The target is GarA, a bacterial glycogen accumulation regulator.

GarA sequence: MNEYQSSEVETDESRACLVLEDGGRLELTGDEIVIGRMDPLEDIHPDIDLGALGGLEMGVSRRHAAIFLEDEKFSLEDLGSANGTIINRERVQAGDRVTLNEGDVIYLGRFKAVFQASHNDGGSL

Starting nanobody, numbered sequentially rather than by an antibody scheme: EVQLVESGGGVVQPGGSLRLSCVASRIISNLDNAAWYRQTPGNQRDWLATIYRRDLKGYADSVKGRFTVSRDNAKNTVYLQMNSLRPEDTALYYCRDTFRDYWGQGTLVTVSS

This is the structural model for those sequences.
């Protein structure tokens, strides 16, 4: 148990996630989450490893993108990926940080995911 | 030599709960990236849940809200807590070290009245 955080057993019903094509979900917790493919030989350890989900075949780089949470707003930055990152048909330039909104469709290479800000998204349209 | 050992399977009634364990051998110093799968006869293994290094978690749609993956690094063990079990959850359940691509031999869960 690390110090500091008061609510380590706190349930977070508003937790953001990436929704996969088959309906699966990857939880997004923390202020910076690196997404990519693990490479043990190069000692590369993203926070979310898409390798076991077909990431290599889909063109996911070992350090592909990062999702940030700052001031209750989510954003994504492409970390210099080989095959690029697309959000809602618009390419994200490497190093640019783009705001993520509920329902945004993200491609990491060919790996598709949909961003959900929360289970009960306060922006309910 | 290098092994993942699942346990905790059994027979349970619909609506019941089971907790599966996956213990890694001492040679696997930790289960940084571990996942649970299940398989019914004649079908491919279905992904259920993954736990990543910073305790980030992923769940398949079919089990979200009913299954919870967790880890105890001191025991080199990953758990799958299964609640509100249904007959369609009957399967052989596997643990996988996704970093090293090792699989356990599985533990059988049967949900029937």
């Amino acid at each position: 148990m690390n110090e500091y955080q008061s609510s380590e057993v706190e349930t977070d019903e508003s937790r953001a996630c990436l929704v996969l094509e088959d309906g699966g979900r990857l939880e997004l917790t923390g202020d910076e989450i690196v997404i990519g493919r693990m490479d043990p030989l190069e000692d590369i350890h993203p926070d979310i490893d898409l390798g076991a989900l077909g990431g290599l075949e889909m063109g996911v780089s070992r350090r592909h993108a990062a999702i940030f949470l700052e001031d209750e707003k989510f954003s994504l930055e492409d970390l210099g990926s080989a095959n690029g990152t697309i959000i809602n048909r618009e390419r994200v330039q490497a190093g640019d940080r783009v705001t993520l909104n509920e329902g945004d469709v993200i491609y990491l290479g060919r790996f598709k995911a949909v961003f959900q800000a929360s289970h009960n998204d306060g922006g309910s349209l | 030599e290098v092994q993942l050992v699942e346990s905790g399977g059994g027979v349970v009634q619909p609506g019941g709960s089971l907790r599966l364990s996956c213990v890694a051998s001492r040679i696997i110093s930790n289960l940084d990236n571990a996942a649970w799968y299940r398989q019914t006869p004649g079908n491919q293994r279905d992904w259920l849940a993954t736990i990543y290094r910073r305790d980030l978690k992923g769940y398949a749609d079919s089990v979200k809200g009913r299954f919870t993956v967790s880890r105890d690094n001191a025991k080199n063990t990953v758990y799958l807590q299964m609640n509100s079990l249904r007959p369609e959850d009957t399967a052989l359940y596997y643990c996988r070290d996704t970093f090293r691509d090792y699989w356990g031999q599985g533990t059988l869960v049967t949900v029937s009245s």

Every structure here was computed, and every statement about binding comes from a prediction, not a measurement.

## Round 1: N33S

With N33S, in CDR1, predicted binding was weaker. The asparagine had only grazed GarA M38 and D49, and the serine did the same. Binder Y37 even gained a hydrogen bond to the backbone of GarA A52, so the contacts did not explain the decline. The starting design remained the template, the best design so far and the basis for the next mutation.

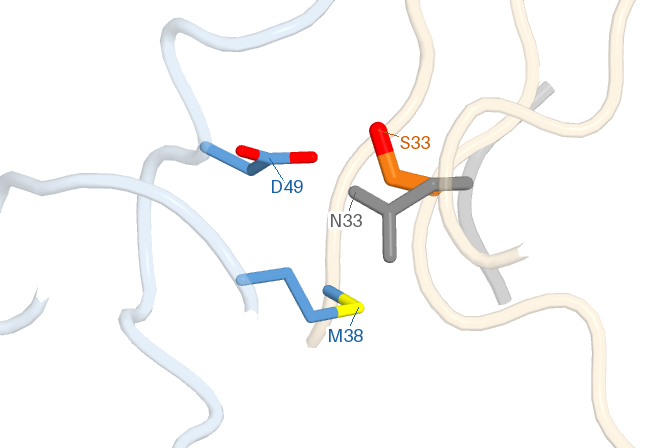
N33S beside GarA M38 and D49, with the old side chain in gray, the new one in orange and the target's residues in blue. These views use one predicted model apiece and draw its polar contacts as dashes; the discussion ignores those that don't recur across predictions.

## Round 2: Y52R

Y52R, in CDR2, made the modelled interaction much weaker. The tyrosine had rested against GarA I48 and D49, while the arginine variant could not be placed reliably. A positive charge might seem a good match for an aspartate, but a flexible arginine probably could not replace the broad, flat surface of the ring.

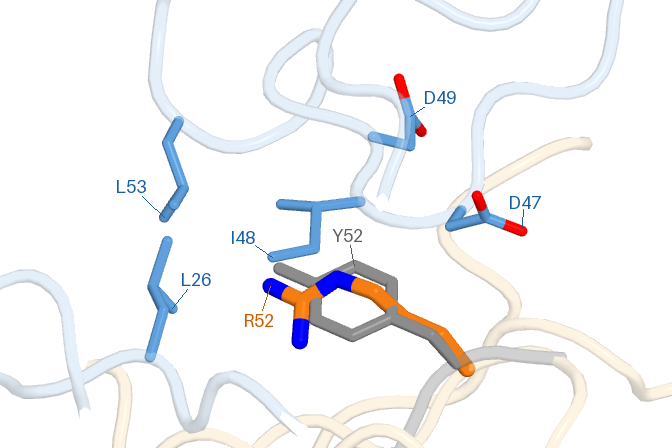
Y52R overlaid on the template's pose, among GarA L26, D47, I48, D49 and L53.

## Round 3: K57G

Predicted binding fell sharply with K57G, also in CDR2. The lysine's backbone had been hydrogen-bonded to that of GarA E27, in a strand of the target, and the variant had no dependable binding mode. Glycine can form the same bond in principle, but its flexibility may have made the pairing harder to hold.

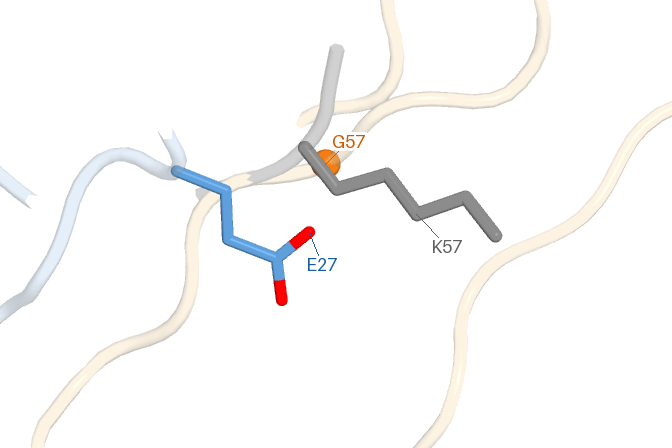
K57G overlaid on the template's pose, next to GarA E27.

## Round 4: L56Y+G58D

The CDR2 pair L56Y+G58D left the modelled interaction far weaker. L56 had sat against GarA T29, I33 and D47, and G58 had lain at the edge of contact with GarA R25 and L26. The variant's position was too uncertain to read new contacts from. The tyrosine could have been too bulky, or the aspartate unwelcome beside the target's leucine, and the two effects could not be separated.

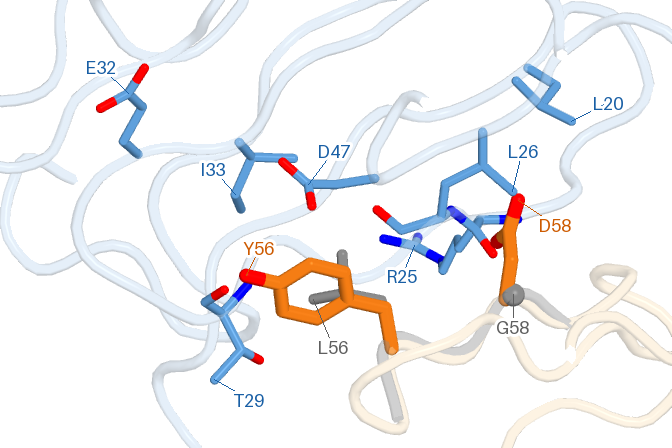
L56Y+G58D overlaid on the template's pose, with GarA L20, R25, L26, T29, E32, I33 and D47.

## Round 5: F99L

F99L, in CDR3, weakened predicted binding greatly. The phenylalanine had spanned M38, P40 and H45 in a GarA loop, and with leucine no convincing complex emerged. Keeping the side chain hydrophobic was evidently not enough to preserve the arrangement.

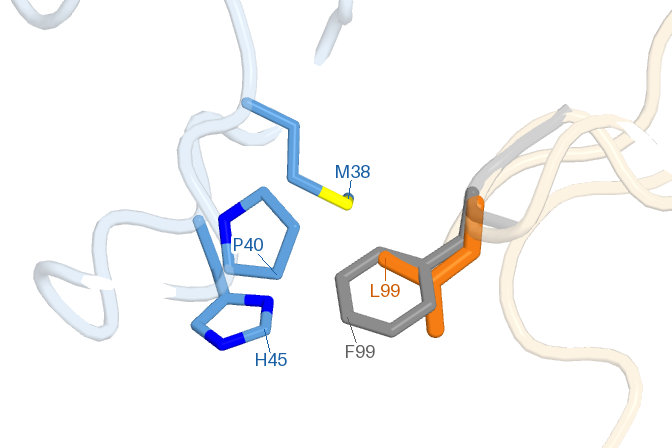
F99L overlaid on the template's pose, facing GarA M38, P40 and H45.

## Round 6: R54S+R96Q

For R54S+R96Q, the modelled interaction was much weaker. R54, in CDR2, had lain against GarA D47, formed a salt bridge with it and hydrogen-bonded to the backbone of GarA E32. R96, in CDR3, had only brushed GarA A52. The variant found no reliable placement. Serine has neither the reach nor the charge for that salt bridge, which made R54S the likelier cause, though it was not tested alone.

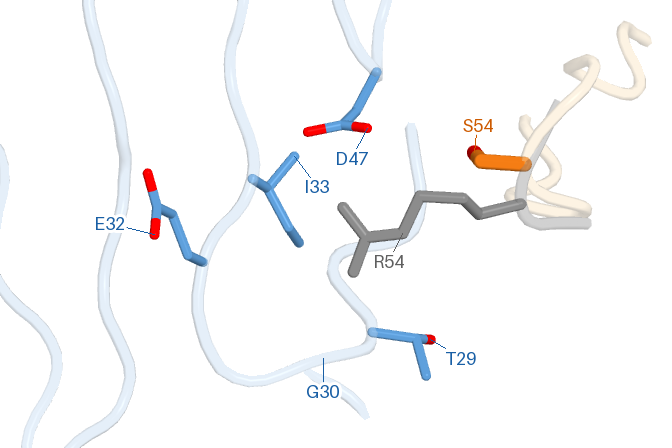
R54S overlaid on the template's pose, near GarA T29, G30, E32, I33 and D47.

## Round 7: L56N+G58A

L56N+G58A made predicted binding stronger. Where the leucine had touched GarA T29, I33 and D47, the asparagine lay against T29 and I48 and hydrogen-bonded to the T29 backbone. The alanine turned glycine's marginal contact into real packing with GarA L26.

Nearby, binder D55 gained a backbone hydrogen bond to GarA T29, and binder Y59 settled against GarA E27. Binder W47 and T98 lost their contacts with GarA L20 and A52, respectively. A compact polar group and an added methyl seemed to seat CDR2 more snugly, although neither could be credited alone. This variant became the template.

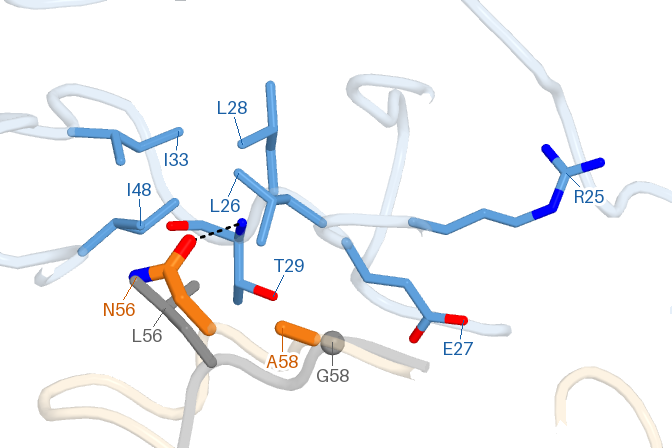
L56N+G58A with GarA R25, L26, E27, L28, T29, I33 and I48.

## Round 8: R53D

R53D, in CDR2, brought a large drop in predicted binding. The arginine had leaned on GarA H45 and hydrogen-bonded to its backbone, and the aspartate variant could not be docked with any certainty. The mutation both shortened the side chain and reversed its charge, probably a poor combination beside a loop that carries GarA D47 and D49.

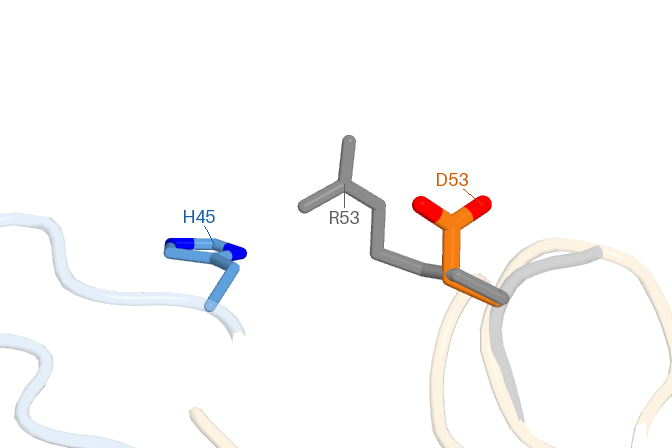
R53D overlaid on the template's pose, beside GarA H45.

## Round 9: R54K

The modelled interaction grew stronger with R54K. Lysine kept the arginine's packing and salt bridge with GarA D47. It also made the hydrogen bond to the GarA E32 backbone, which the arginine had made in the starting design but no longer did in the template. Binder N56 gained contact with GarA L28 as well. The smaller charged tip may have fitted more easily between its partners. K54 was carried forward in the template.

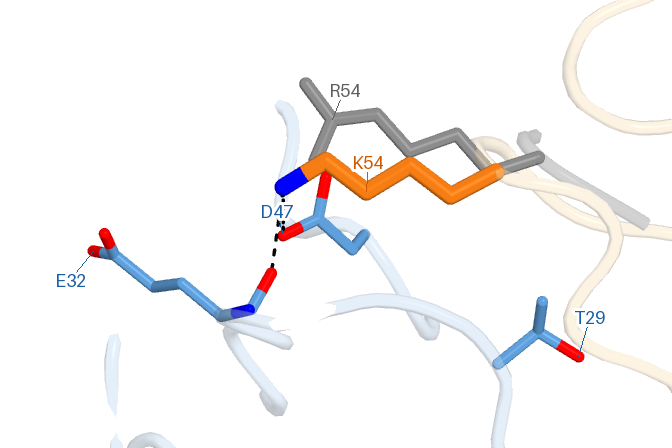
R54K among GarA T29, E32 and D47.

## Round 10: D55G

D55G, in CDR2, gave weaker predicted binding. The aspartate's backbone hydrogen bond to GarA T29 disappeared, and the glycine made only glancing contact there. Binder N56 gained a hydrogen bond to the GarA E27 backbone but lost touch with L28, while binder R53 and K64 lost their bonds to the backbones of GarA H45 and G23. Such scattered changes suggested that the aspartate had helped hold the loop in shape.

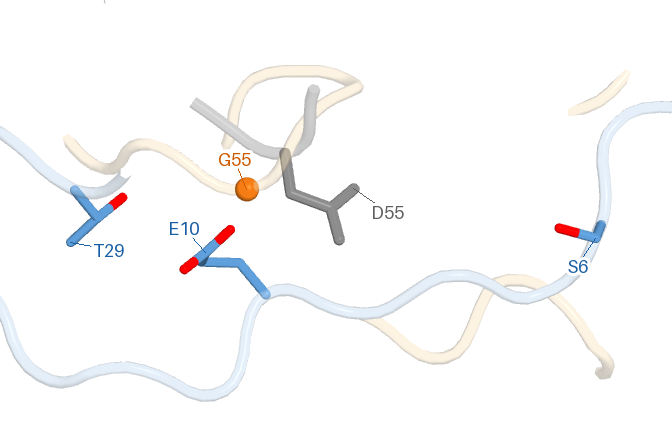
D55G with GarA S6, E10 and T29.

## Round 11: F99I

Predicted binding was weaker with F99I. Isoleucine still reached GarA M38 but gave up the ring's contacts with P40 and H45, and nothing new was gained elsewhere. Like leucine earlier, a branched aliphatic side chain appeared to be a poor substitute here. The template kept its phenylalanine.

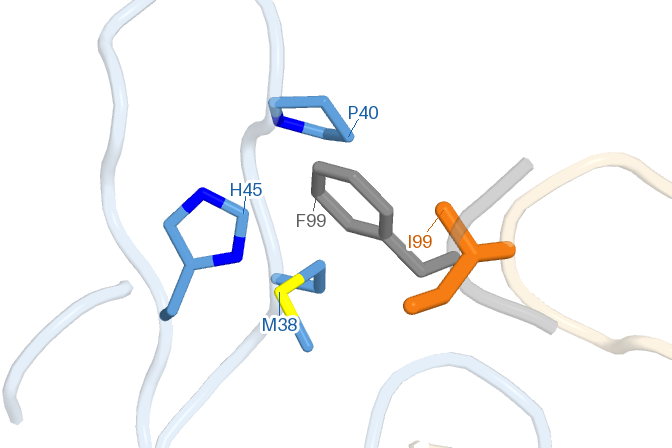
F99I facing GarA M38, P40 and H45.

## Round 12: Y52E

With Y52E, the modelled interaction weakened drastically. In this template the tyrosine both lay against GarA I48 and D49 and hydrogen-bonded to the D49 backbone. The glutamate variant gave no trustworthy complex. Repulsion from the target's aspartates may have contributed, but arginine had fared badly too, so loss of the tyrosine itself was the simpler explanation.

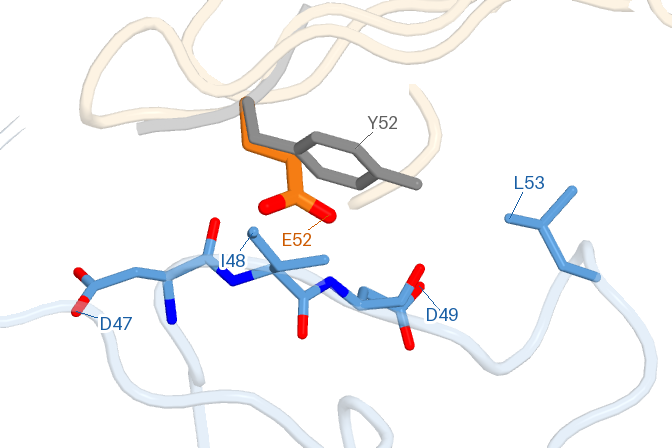
Y52E overlaid on the template's pose, with GarA D47, I48, D49 and L53.

## Round 13: Y59G

Y59G, in CDR2, made predicted binding far weaker. The backbone-to-backbone hydrogen bond with GarA R25 survived, but the ring's contact with GarA E27 was gone. Binder N56 also lost GarA L28, and binder K64 its bond to the GarA G23 backbone. Main-chain pairing alone seemed insufficient, with the side chain probably covering and steadying this stretch.

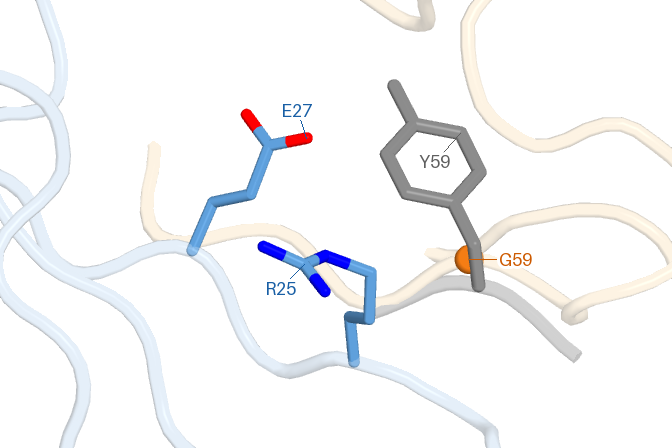
Y59G beside GarA R25 and E27.

## Round 14: F99E

F99E strengthened the modelled interaction. Glutamate kept the contact with GarA M38 and gave up those with P40 and H45. Binder N33 now pressed against M38, while binder R53 lost its hydrogen bond to the GarA H45 backbone.

The contacts did not really explain the gain, since isoleucine had also retained only M38. One possibility is that this position was partly exposed, so that glutamate could lay its methylenes on the methionine and leave its charge in solvent. The variant became the template.

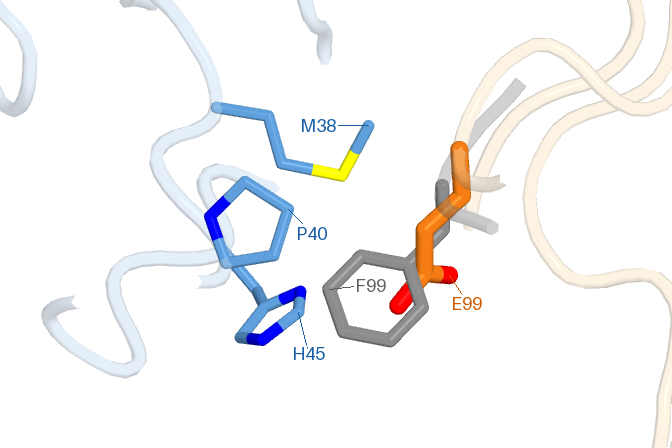
F99E facing GarA M38, P40 and H45.

## Round 15: Y52H+Y59S

Predicted binding was much weaker for Y52H+Y59S. The pair removed the tyrosine that met GarA I48 and D49 and the one that covered GarA E27, and the resulting complex was too uncertain to interpret. Both positions had already proved sensitive, so either mutation could have been responsible. Whether histidine alone could serve at 52 remained open.

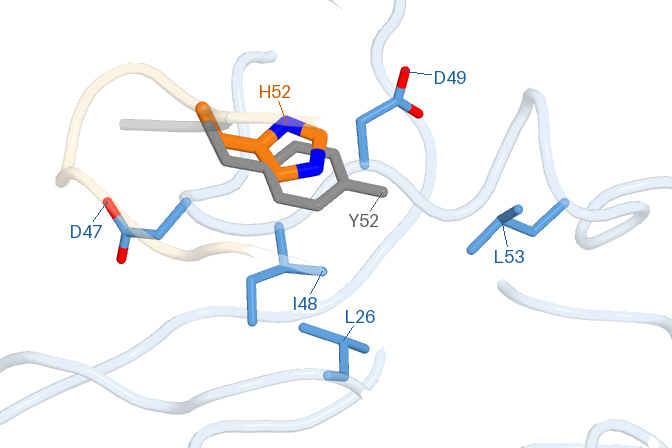
Y52H overlaid on the template's pose, among GarA L26, D47, I48, D49 and L53.

## Round 16: K57G

K57G, now on the updated template, again made the modelled interaction far weaker. Here the lysine still paired with the GarA E27 backbone, but it also sat close to the positive charge of GarA R15. Removing it might have eased that repulsion, yet no reliable placement was found. Whatever support the lysine gave the backbone apparently mattered more.

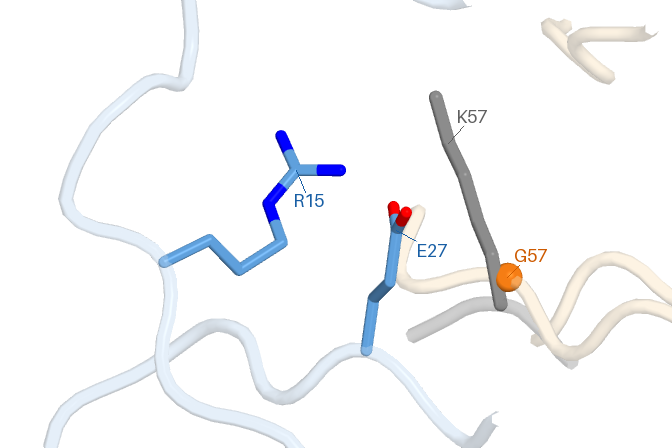
K57G overlaid on the template's pose, near GarA R15 and E27.

## Round 17: Y59L

Y59L weakened predicted binding. Leucine preserved the backbone hydrogen bond with GarA R25 but not the tyrosine's contact with GarA E27. The penalty was smaller than glycine's had been on an earlier template, consistent with a side chain offering some support to the backbone and the aromatic ring adding the reach to cover E27.

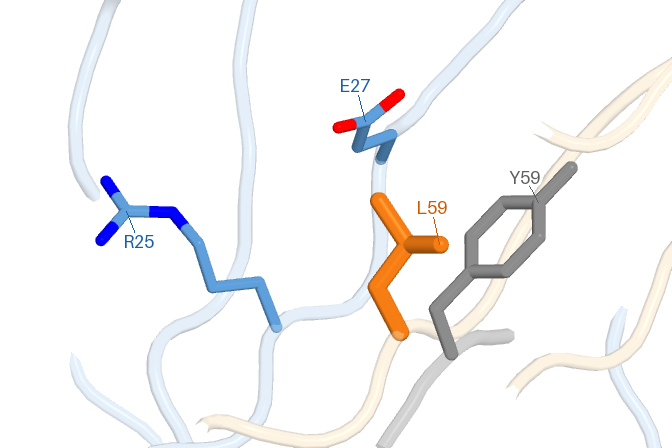
Y59L beside GarA R25 and E27.

## Round 18: D55S+K57N

The modelled interaction was greatly weakened by D55S+K57N. The original residues had made backbone hydrogen bonds to GarA T29 and E27, respectively, and the variant had no well-defined position on the target. Such bonds need no particular side chain, so a change in the loop's preferred shape was a plausible cause, though it could not be pinned on either mutation.

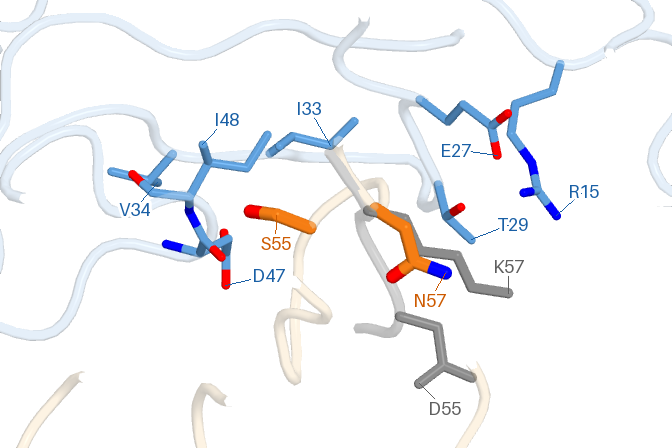
D55S+K57N overlaid on the template's pose, with GarA R15, E27, T29, I33, V34, D47 and I48.

## Round 19: K57W

K57W made predicted binding much weaker. Tryptophan kept the backbone pairing with GarA E27, removed the like charge near R15 and lay against GarA T11, E27 and L125. However, the nanobody shifted on the target, so the added contacts may have come at the expense of the overall fit. Neither removing this side chain nor enlarging it had helped, and the template kept its lysine.

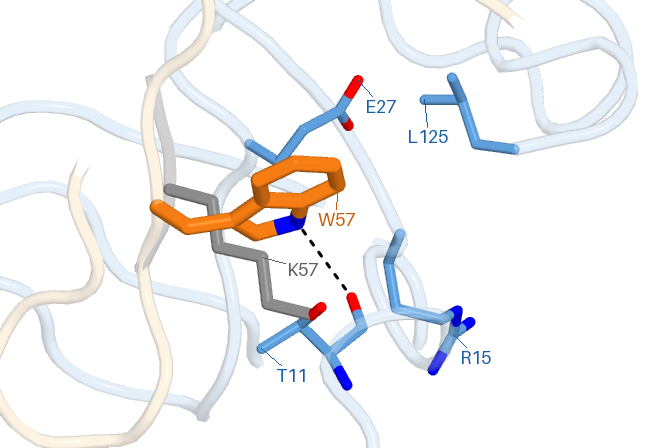
K57W with GarA T11, R15, E27 and L125.

## The final design

The best design was the template from round 14, carrying R54K+L56N+G58A+F99E. Its predicted binding was far stronger than that of the starting nanobody, and its interface was modelled with confidence.

Final sequence: EVQLVESGGGVVQPGGSLRLSCVASRIISNLDNAAWYRQTPGNQRDWLATIYRKDNKAYADSVKGRFTVSRDNAKNTVYLQMNSLRPEDTALYYCRDTERDYWGQGTLVTVSS

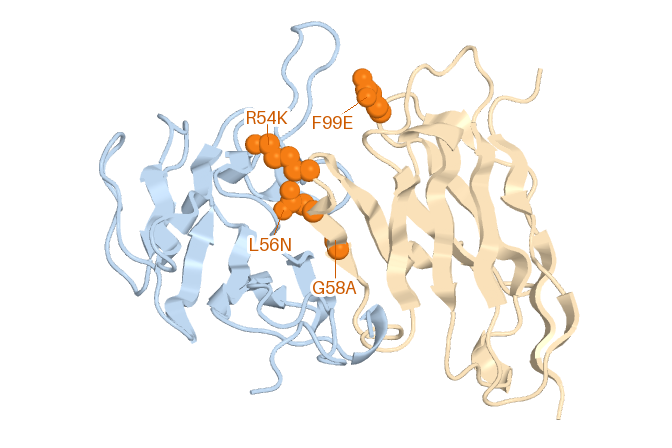
The whole final complex, with GarA in pale blue, the nanobody in pale orange and the side chains that differ from the start as orange spheres.

## What GarA wants from a binder

The predictions favored an interface carried by binder positions 52 to 59 in CDR2. One side of this segment paired with the backbone of GarA R25, E27 and T29, through binder Y59, K57 and N56, with D55 also bonding to T29. Along it, the preferred residues were aspartate at 55, lysine at 57 despite the nearby GarA R15, and tyrosine at 59 to cover E27. Asparagine at 56 and alanine at 58 were favored as a pair, supplying a compact hydrogen-bonding group and a methyl against GarA L26.

The other side met the GarA loop from H45 to D49. There the models preferred tyrosine at 52 against I48 and D49, arginine at 53 along H45 and D47, and a positive charge at 54, where lysine did better than arginine and linked D47 with the E32 backbone. Beside GarA M38, they favored asparagine over serine at binder position 33, and glutamate over phenylalanine at 99, for reasons the contacts left unclear.

The changes to avoid, by these predictions, were glycine at 55, 57 or 59, a charged residue at 52, an acid at 53, tryptophan at 57, leucine at 59, and leucine or isoleucine at 99. Within CDR2, modest adjustments that preserved the backbone pairing and the salt bridge to GarA D47 fared best.